# Substitutions in a nanobody against a Lachnospiraceae helix-turn-helix protein

Target, a helix-turn-helix type 11 domain-containing protein from Lachnospiraceae: MNGLNNCTYIEQVRGYPYMSVKQVAKEMDCSTRTVFSRIQGIKSEVKKGRYNDYAVLESDRSPRVNFYVYIDYEKYWKLLEDKNQRKYVPTFRPDQIAKICGFRQKLVTMEE

Starting nanobody (VHH): EVQLVESGGGLVQAGGSLRLSCVASGITVRSSLLAWYRQPPGNERDWVATIFKKFINYADSVKGRFTVSRDNAKNTLYLQMNSLEPEDTATYYCWDDTNRIWGQGTLVTVSS

Co-folded model of the target and the binder:
Amino acid sequence: MNGLNNCTYIEQVRGYPYMSVKQVAKEMDCSTRTVFSRIQGIKSEVKKGRYNDYAVLESDRSPRVNFYVYIDYEKYWKLLEDKNQRKYVPTFRPDQIAKICGFRQKLVTMEE
Amino acid sequence: EVQLVESGGGLVQAGGSLRLSCVASGITVRSSLLAWYRQPPGNERDWVATIFKKFINYADSVKGRFTVSRDNAKNTLYLQMNSLEPEDTATYYCWDDTNRIWGQGTLVTVSS
């Protein structure tokens, strides 16, 4: 399939829930100020290529963020800010983030 | 430096209960992706439970019997194990998924 990796990545990201700042703050038990700060970091990572352009959706003055992108950034933001540790941070894997959120993944034990 | 120290293992009769502790340093338990794994004698490590913020997930084999919790003031992760069975005999490990650090483990033996 031509363009499979880009198309598949975009569909995986767009298929996950988008949340307002208030919704994320409630789910993460933190302030909206923290969520805004994280979203600014996520936008920086979009520019650096970690996330695609659909990671944050701007609407009026209130952004919406893909929640699995938010969880990935919350997991790794300290390492991503560290020039020496950044290279060891795994690429964004929505399937692995789904496991964190309670969506079961089939374990593949077959080789090849 | 990240360090995880498990405690609370021991010998317990089938049907009994035990609470394991994992004291963390170098990370904040409140905001870290942490997990419990167990390694039965002669076997590989099996996932038991994961906690990240409000998201808590369990392996099917322990669901309803084990409960993960944390005390943020003590920076400690807990595993409450109820209705223990001989098949729960294993060394239990605390795991920091972001930094990929294991604790030393604590042995739980469930006698019939």

The site is mostly helical. It combines hydrophobic target residues (M28, F67, I71, Y76, L79, I100, C101) with charged ones (E27, E74, K75, K99), and includes D29 and C30 in a loop. The nanobody, numbered sequentially, meets it with all three CDRs.

All structures and effects on binding here come from computation, not measurement. Each mutant is made from the best design so far, called the parent, and compared with it.

## 1. F55L

In CDR2, the binder's F55 rests against target F67 and C101. In the F55L mutant, predicted recognition of the target is poorer than in the parent. No reliable binding pose emerges. Leucine is still hydrophobic, so the ring's size or flat shape may be what matters. The parent is kept.

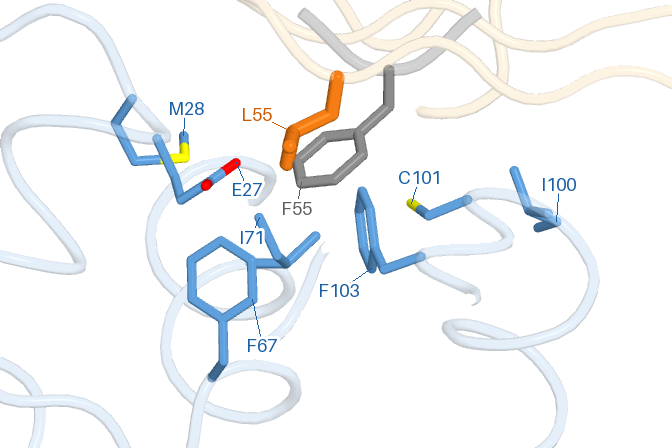
F55L near target F67 and C101, with the old side chain gray, the new one orange and target residues blue. Dashes in these pictures mark polar contacts in a single prediction; a bond that most other predictions lack is treated as absent in the text.

## 2. R30N/F52R

The binder's R30, in CDR1, grazes target D29, while F52, in CDR2, lies against I71 and E74. With R30N/F52R, the nanobody is predicted to bind more loosely. Its placement becomes uncertain, and this mutant alone cannot tell us which substitution is responsible. Neither is carried forward.

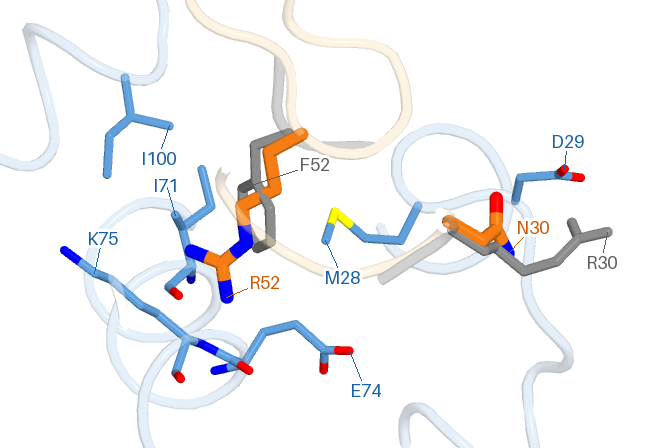
R30N/F52R laid onto the parent's pose, near target D29, I71 and E74.

## 3. N99S

The binder's N99, in CDR3, makes only glancing contact with target L79. Should N99S be made, recognition is expected to deteriorate. The complex cannot be modelled with confidence, which the loss of so slight a contact does not readily explain. N99 stays.

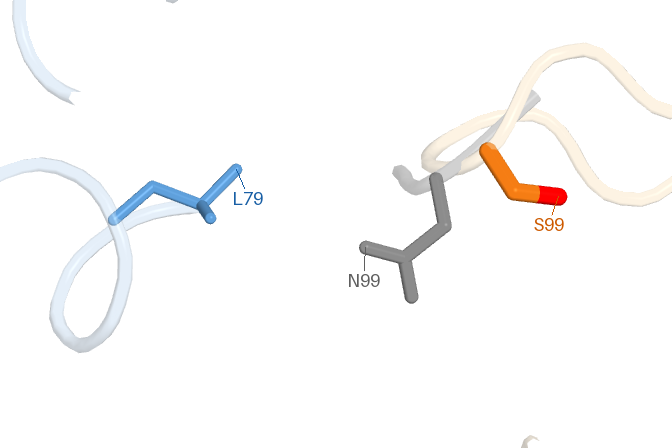
N99S beside target L79.

## 4. L33R

The binder's L33, in CDR1, nestles against target K75 and I100. For the L33R mutant, we'd expect binding to be weaker than the parent's. It finds no dependable pose. Arginine would bring a long, positively charged side chain up to a lysine, so repulsion or crowding is a plausible cause. The parent stands.

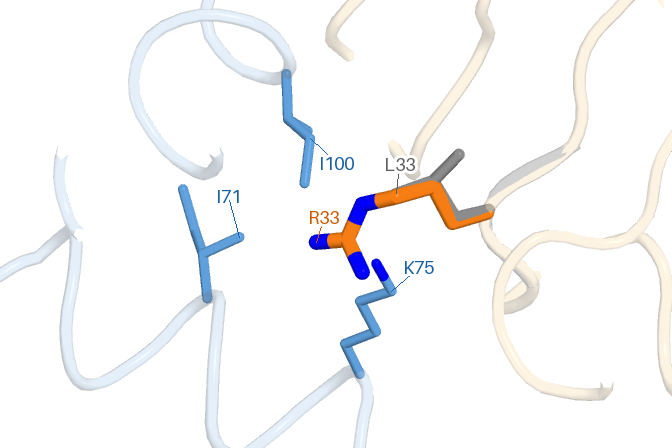
L33R laid onto the parent's pose, near target I71, K75 and I100.

## 5. F52R

The binder is changed by F52R alone, replacing the ring that meets target I71 and E74. What follows for predicted binding is impairment. The pose is again uncertain, so this substitution could account for mutant 2 without R30N. Arginine might pair with E74, but probably covers the hydrophobic I71 poorly. F52 is retained.

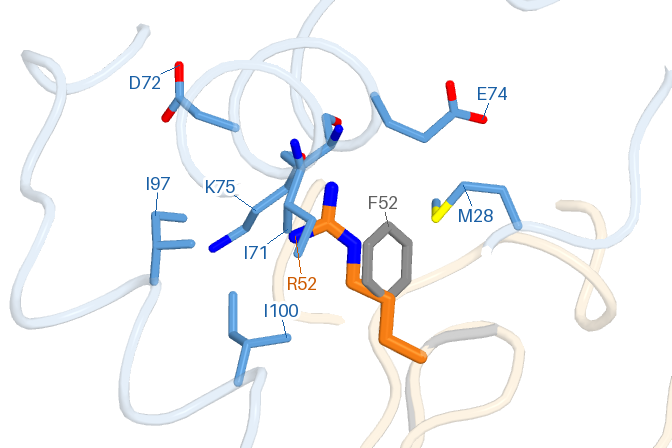
F52R laid onto the parent's pose, near target I71, E74 and K75.

## 6. F52Y/F55R

Both CDR2 phenylalanines change here: F52, against target I71 and E74, and F55, against F67 and C101. F52Y/F55R yields a binder predicted to grip the target less firmly than the parent. No convincing pose is found. A charge seems ill suited to the nonpolar patch under position 55, although the hydroxyl added at 52 could also contribute. Both are dropped.

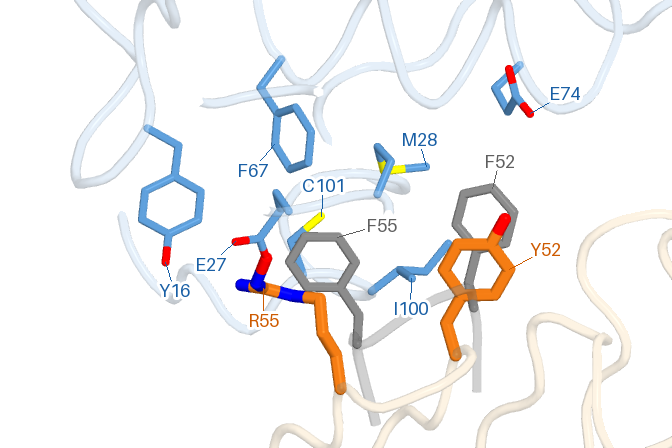
F52Y/F55R with target residues including E74, F67 and C101.

## 7. F55G/T98A

The binder's F55 covers target F67 and C101, and T98, in CDR3, sits against K75, Y76 and L79. In the F55G/T98A mutant, modelled recognition is poorer than in the parent. The nanobody has no well-defined position. Both substitutions remove side-chain surface, and glycine may also loosen CDR2, but their effects cannot be separated. The parent is unchanged.

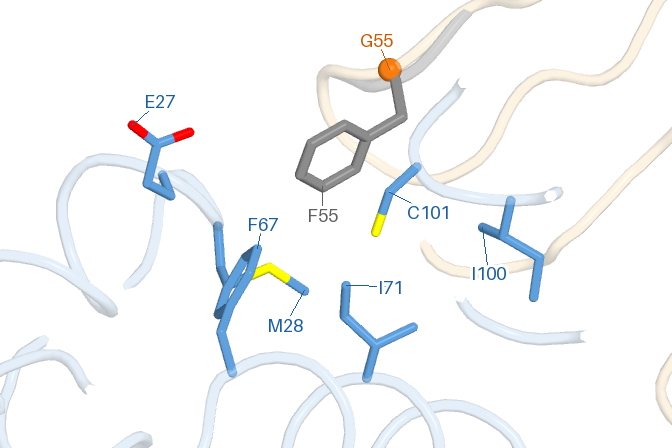
F55G laid onto the parent's pose, near target F67, I71 and C101.

## 8. N57S

In CDR2, the binder's N57 forms a hydrogen bond to the backbone of target I100. With N57S, the nanobody is expected to bind more loosely. The model settles on no trustworthy arrangement. Serine can form hydrogen bonds too, but may be too short to reach this backbone. N57 stays.

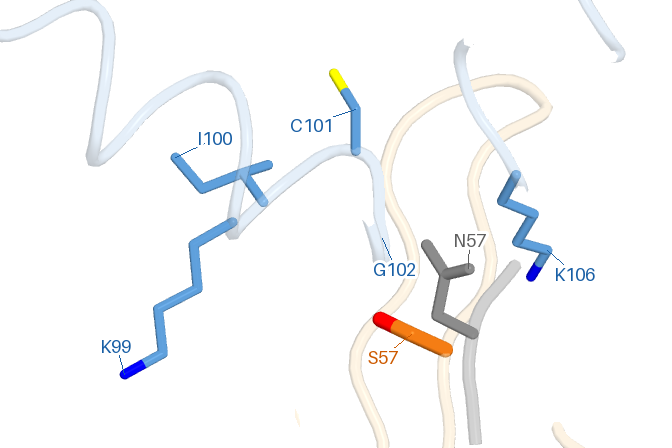
N57S near target K99, I100 and C101.

## 9. N99L

We return to the binder's N99, which just brushes target L79. Should N99L be made, recognition is predicted to improve. L99 makes no consistent target contact in this model, while the binder's F52 gains contact with K75. The benefit may be indirect, perhaps through the way CDR3 sits, but the contacts do not establish a cause. This mutant becomes the parent.

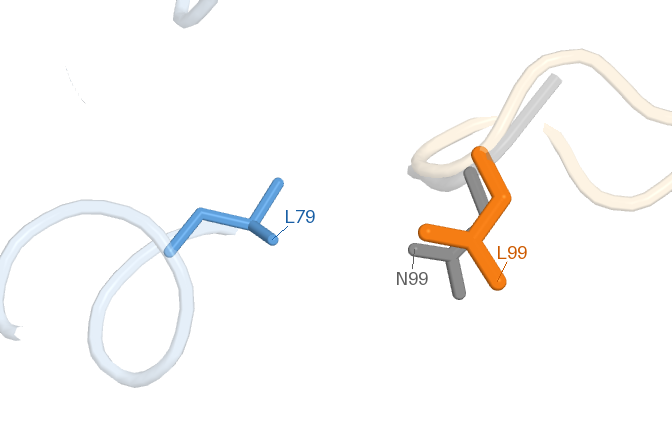
N99L beside target L79.

## 10. S32Y/L33H

In CDR1, the binder's S32 has no lasting contact with the target, and L33 lies against K75 and I100. For the S32Y/L33H mutant, we'd expect binding to be stronger than the parent's.

H33 keeps both of leucine's contacts and adds a hydrogen bond to K75, while Y32 only skims target K78. The binder's F55 also gains contact with M28 and I100. Compact and usually neutral, histidine can accept a hydrogen bond from lysine, which arginine cannot. That is an attractive explanation, though this mutant isolates neither substitution. Both are carried forward.

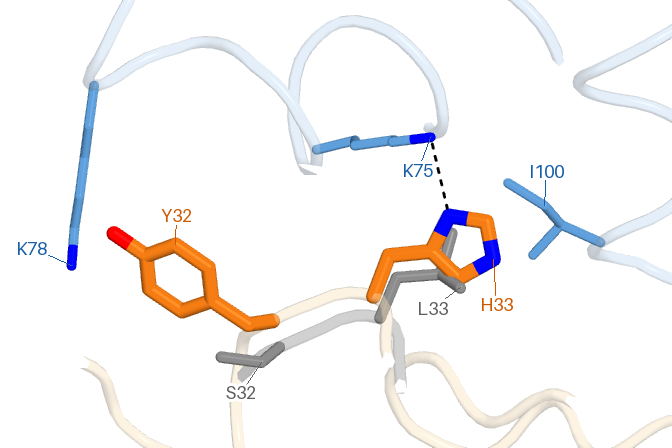
S32Y/L33H near target K75, K78 and I100.

## 11. N57E/T98S

In the present parent, the binder's N57 hydrogen-bonds to the backbone of target K99 and I100, and T98 leans on Y76. The binder is changed by N57E/T98S. What follows is a large predicted impairment, with no reliable pose. Glutamate cannot donate a hydrogen bond to a backbone carbonyl as asparagine can, and serine lacks threonine's methyl group. Either loss could matter, and neither substitution is kept.

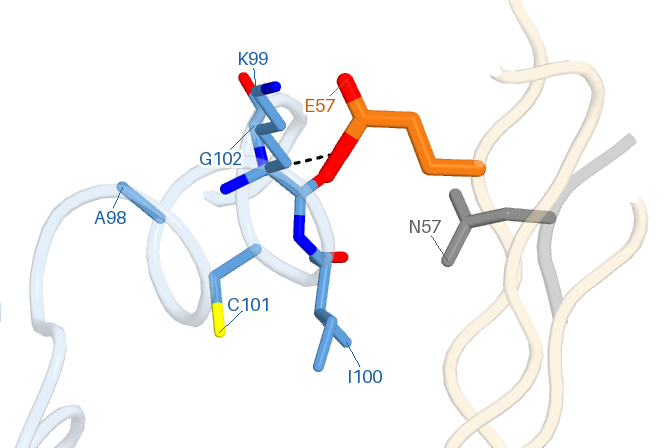
N57E near target K99, I100 and C101.

## 12. T98G

This time the binder's T98, in contact with target Y76, changes alone. T98G yields a binder predicted to grip the target far less firmly than the parent. It can no longer be placed with confidence. Glycine removes the side chain and frees the backbone, suggesting that threonine supplies contact, loop shape or both. T98 stays.

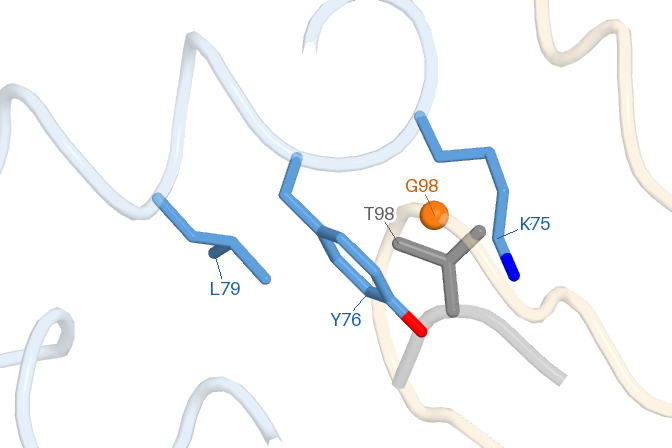
T98G near target K75, Y76 and L79.

## 13. K53F

The binder's K53, in CDR2, lies along target M28 and E74 and forms a salt bridge with E74. In the K53F mutant, predicted recognition is improved over the parent.

F53 still touches both residues but gives up the salt bridge. Elsewhere, the binder's R30 gains a hydrogen bond to the backbone of target D29, and F55 loses contact with M28. Aromatic rings fit well against methionine, and this may be worth more than an ion pair that must compete with water. K53F joins the parent.

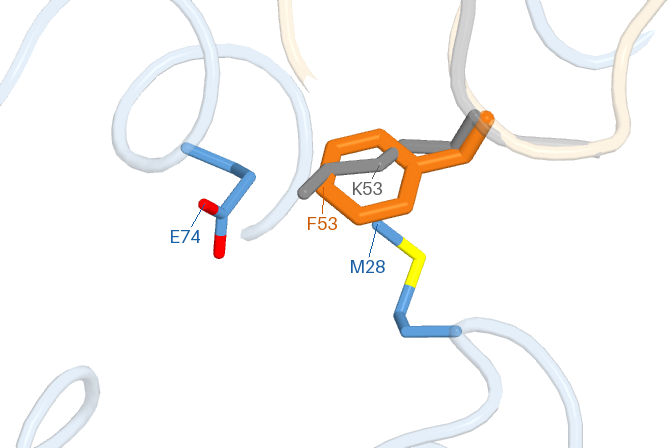
K53F beside target M28 and E74.

## 14. H33Q

The binder's H33 touches target K75 and I100 and hydrogen-bonds to K75. With H33Q, the nanobody is predicted to bind about as well as the parent. Q33 keeps the contact and hydrogen bond with K75 but loses I100. A neutral hydrogen-bonding partner for the lysine may therefore matter more than the ring itself. With no clear gain, H33 stays.

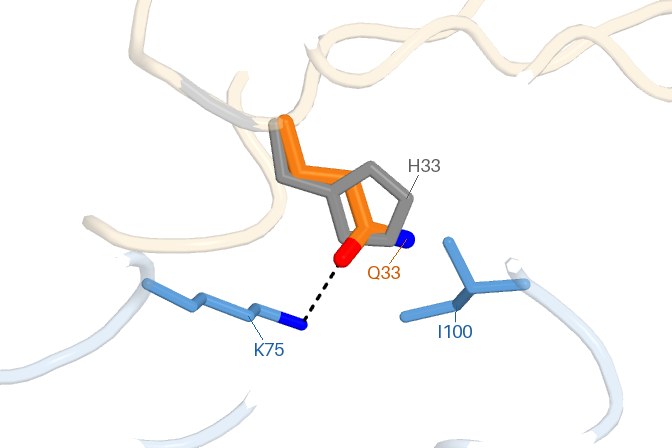
H33Q near target K75 and I100.

## 15. Y32S

The binder's Y32 only skims target K78, and serine is the starting residue here. Should Y32S be made, recognition is expected to improve.

S32 has no persistent target contact. In CDR3, however, T98 gains hydrogen bonds to both the backbone and side chain of target K75, along with contact with L79. Removing the bulky ring may let the nanobody sit more closely. The result also suggests that L33H drove the gain in mutant 10, although K53F has been added since. This mutant becomes the parent.

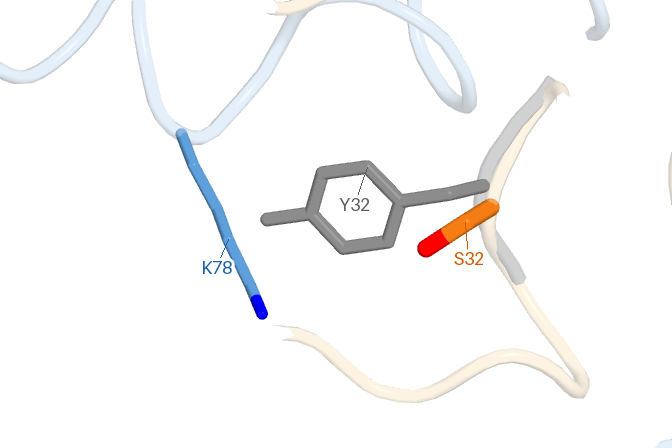
Y32S near target K78.

## 16. F52W/L99F

The binder's F52 now contacts target I71, E74, K75 and I100, and L99 now rests against L79. For the F52W/L99F mutant, we'd expect binding to be much weaker than the parent's.

W52 keeps I71, K75 and I100 but loses E74, and F99 still meets L79. The binder's T98 loses its hydrogen bond to the K75 side chain. Extra bulk at either position may disturb a close fit, but we cannot say which. Neither substitution is kept.

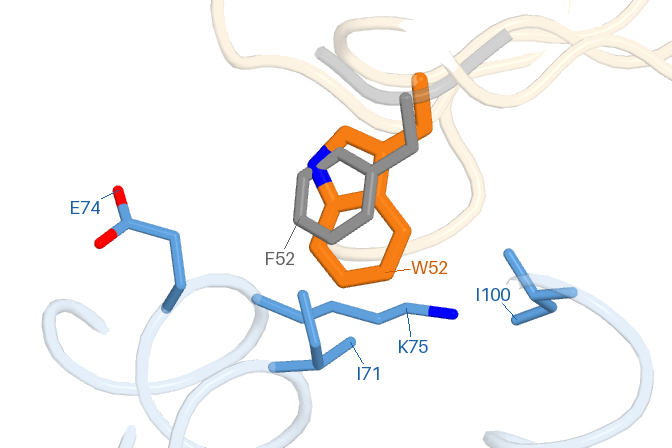
F52W among target I71, E74, K75 and I100.

## What the target wants from a binder

The best design is mutant 15, which differs from the start by L33H/K53F/N99L. Its interface is modelled with confidence, and its predicted binding is far better than the starting nanobody's.

Final sequence: EVQLVESGGGLVQAGGSLRLSCVASGITVRSSHLAWYRQPPGNERDWVATIFFKFINYADSVKGRFTVSRDNAKNTLYLQMNSLEPEDTATYYCWDDTLRIWGQGTLVTVSS

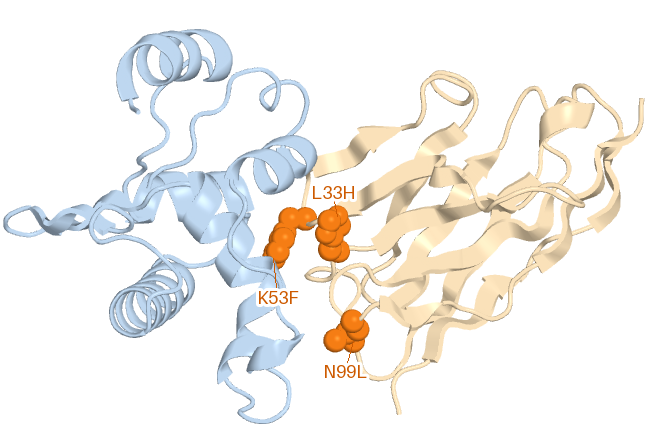
The final complex, with the target pale blue, the binder pale orange and the side chains that differ from the start as orange spheres.

The predictions favor a row of phenylalanines in CDR2 over the target's hydrophobic surface: F52 against I71 and I100, F53 against M28, and F55 against F67, I100 and C101. At 53, the ring is preferred even to a lysine that forms a salt bridge. Nearby, they favor asparagine at 57, bonded to the backbone of target K99 and I100.

Target K75 is the polar hub. The predictions favor meeting it with histidine or glutamine at binder position 33 and threonine at 98, which also touches target Y76 and L79. Leucine is the preferred residue among those tried at 99, as is serine at 32. The binder's D97 and K54 form salt bridges with target K75 and E27 respectively, though neither was varied.

The predictions argue against arginine at 33 or 52, tyrosine at 32, and smaller side chains at 55, 57 or 98. Enlarging 52 and 99 together is also disfavored.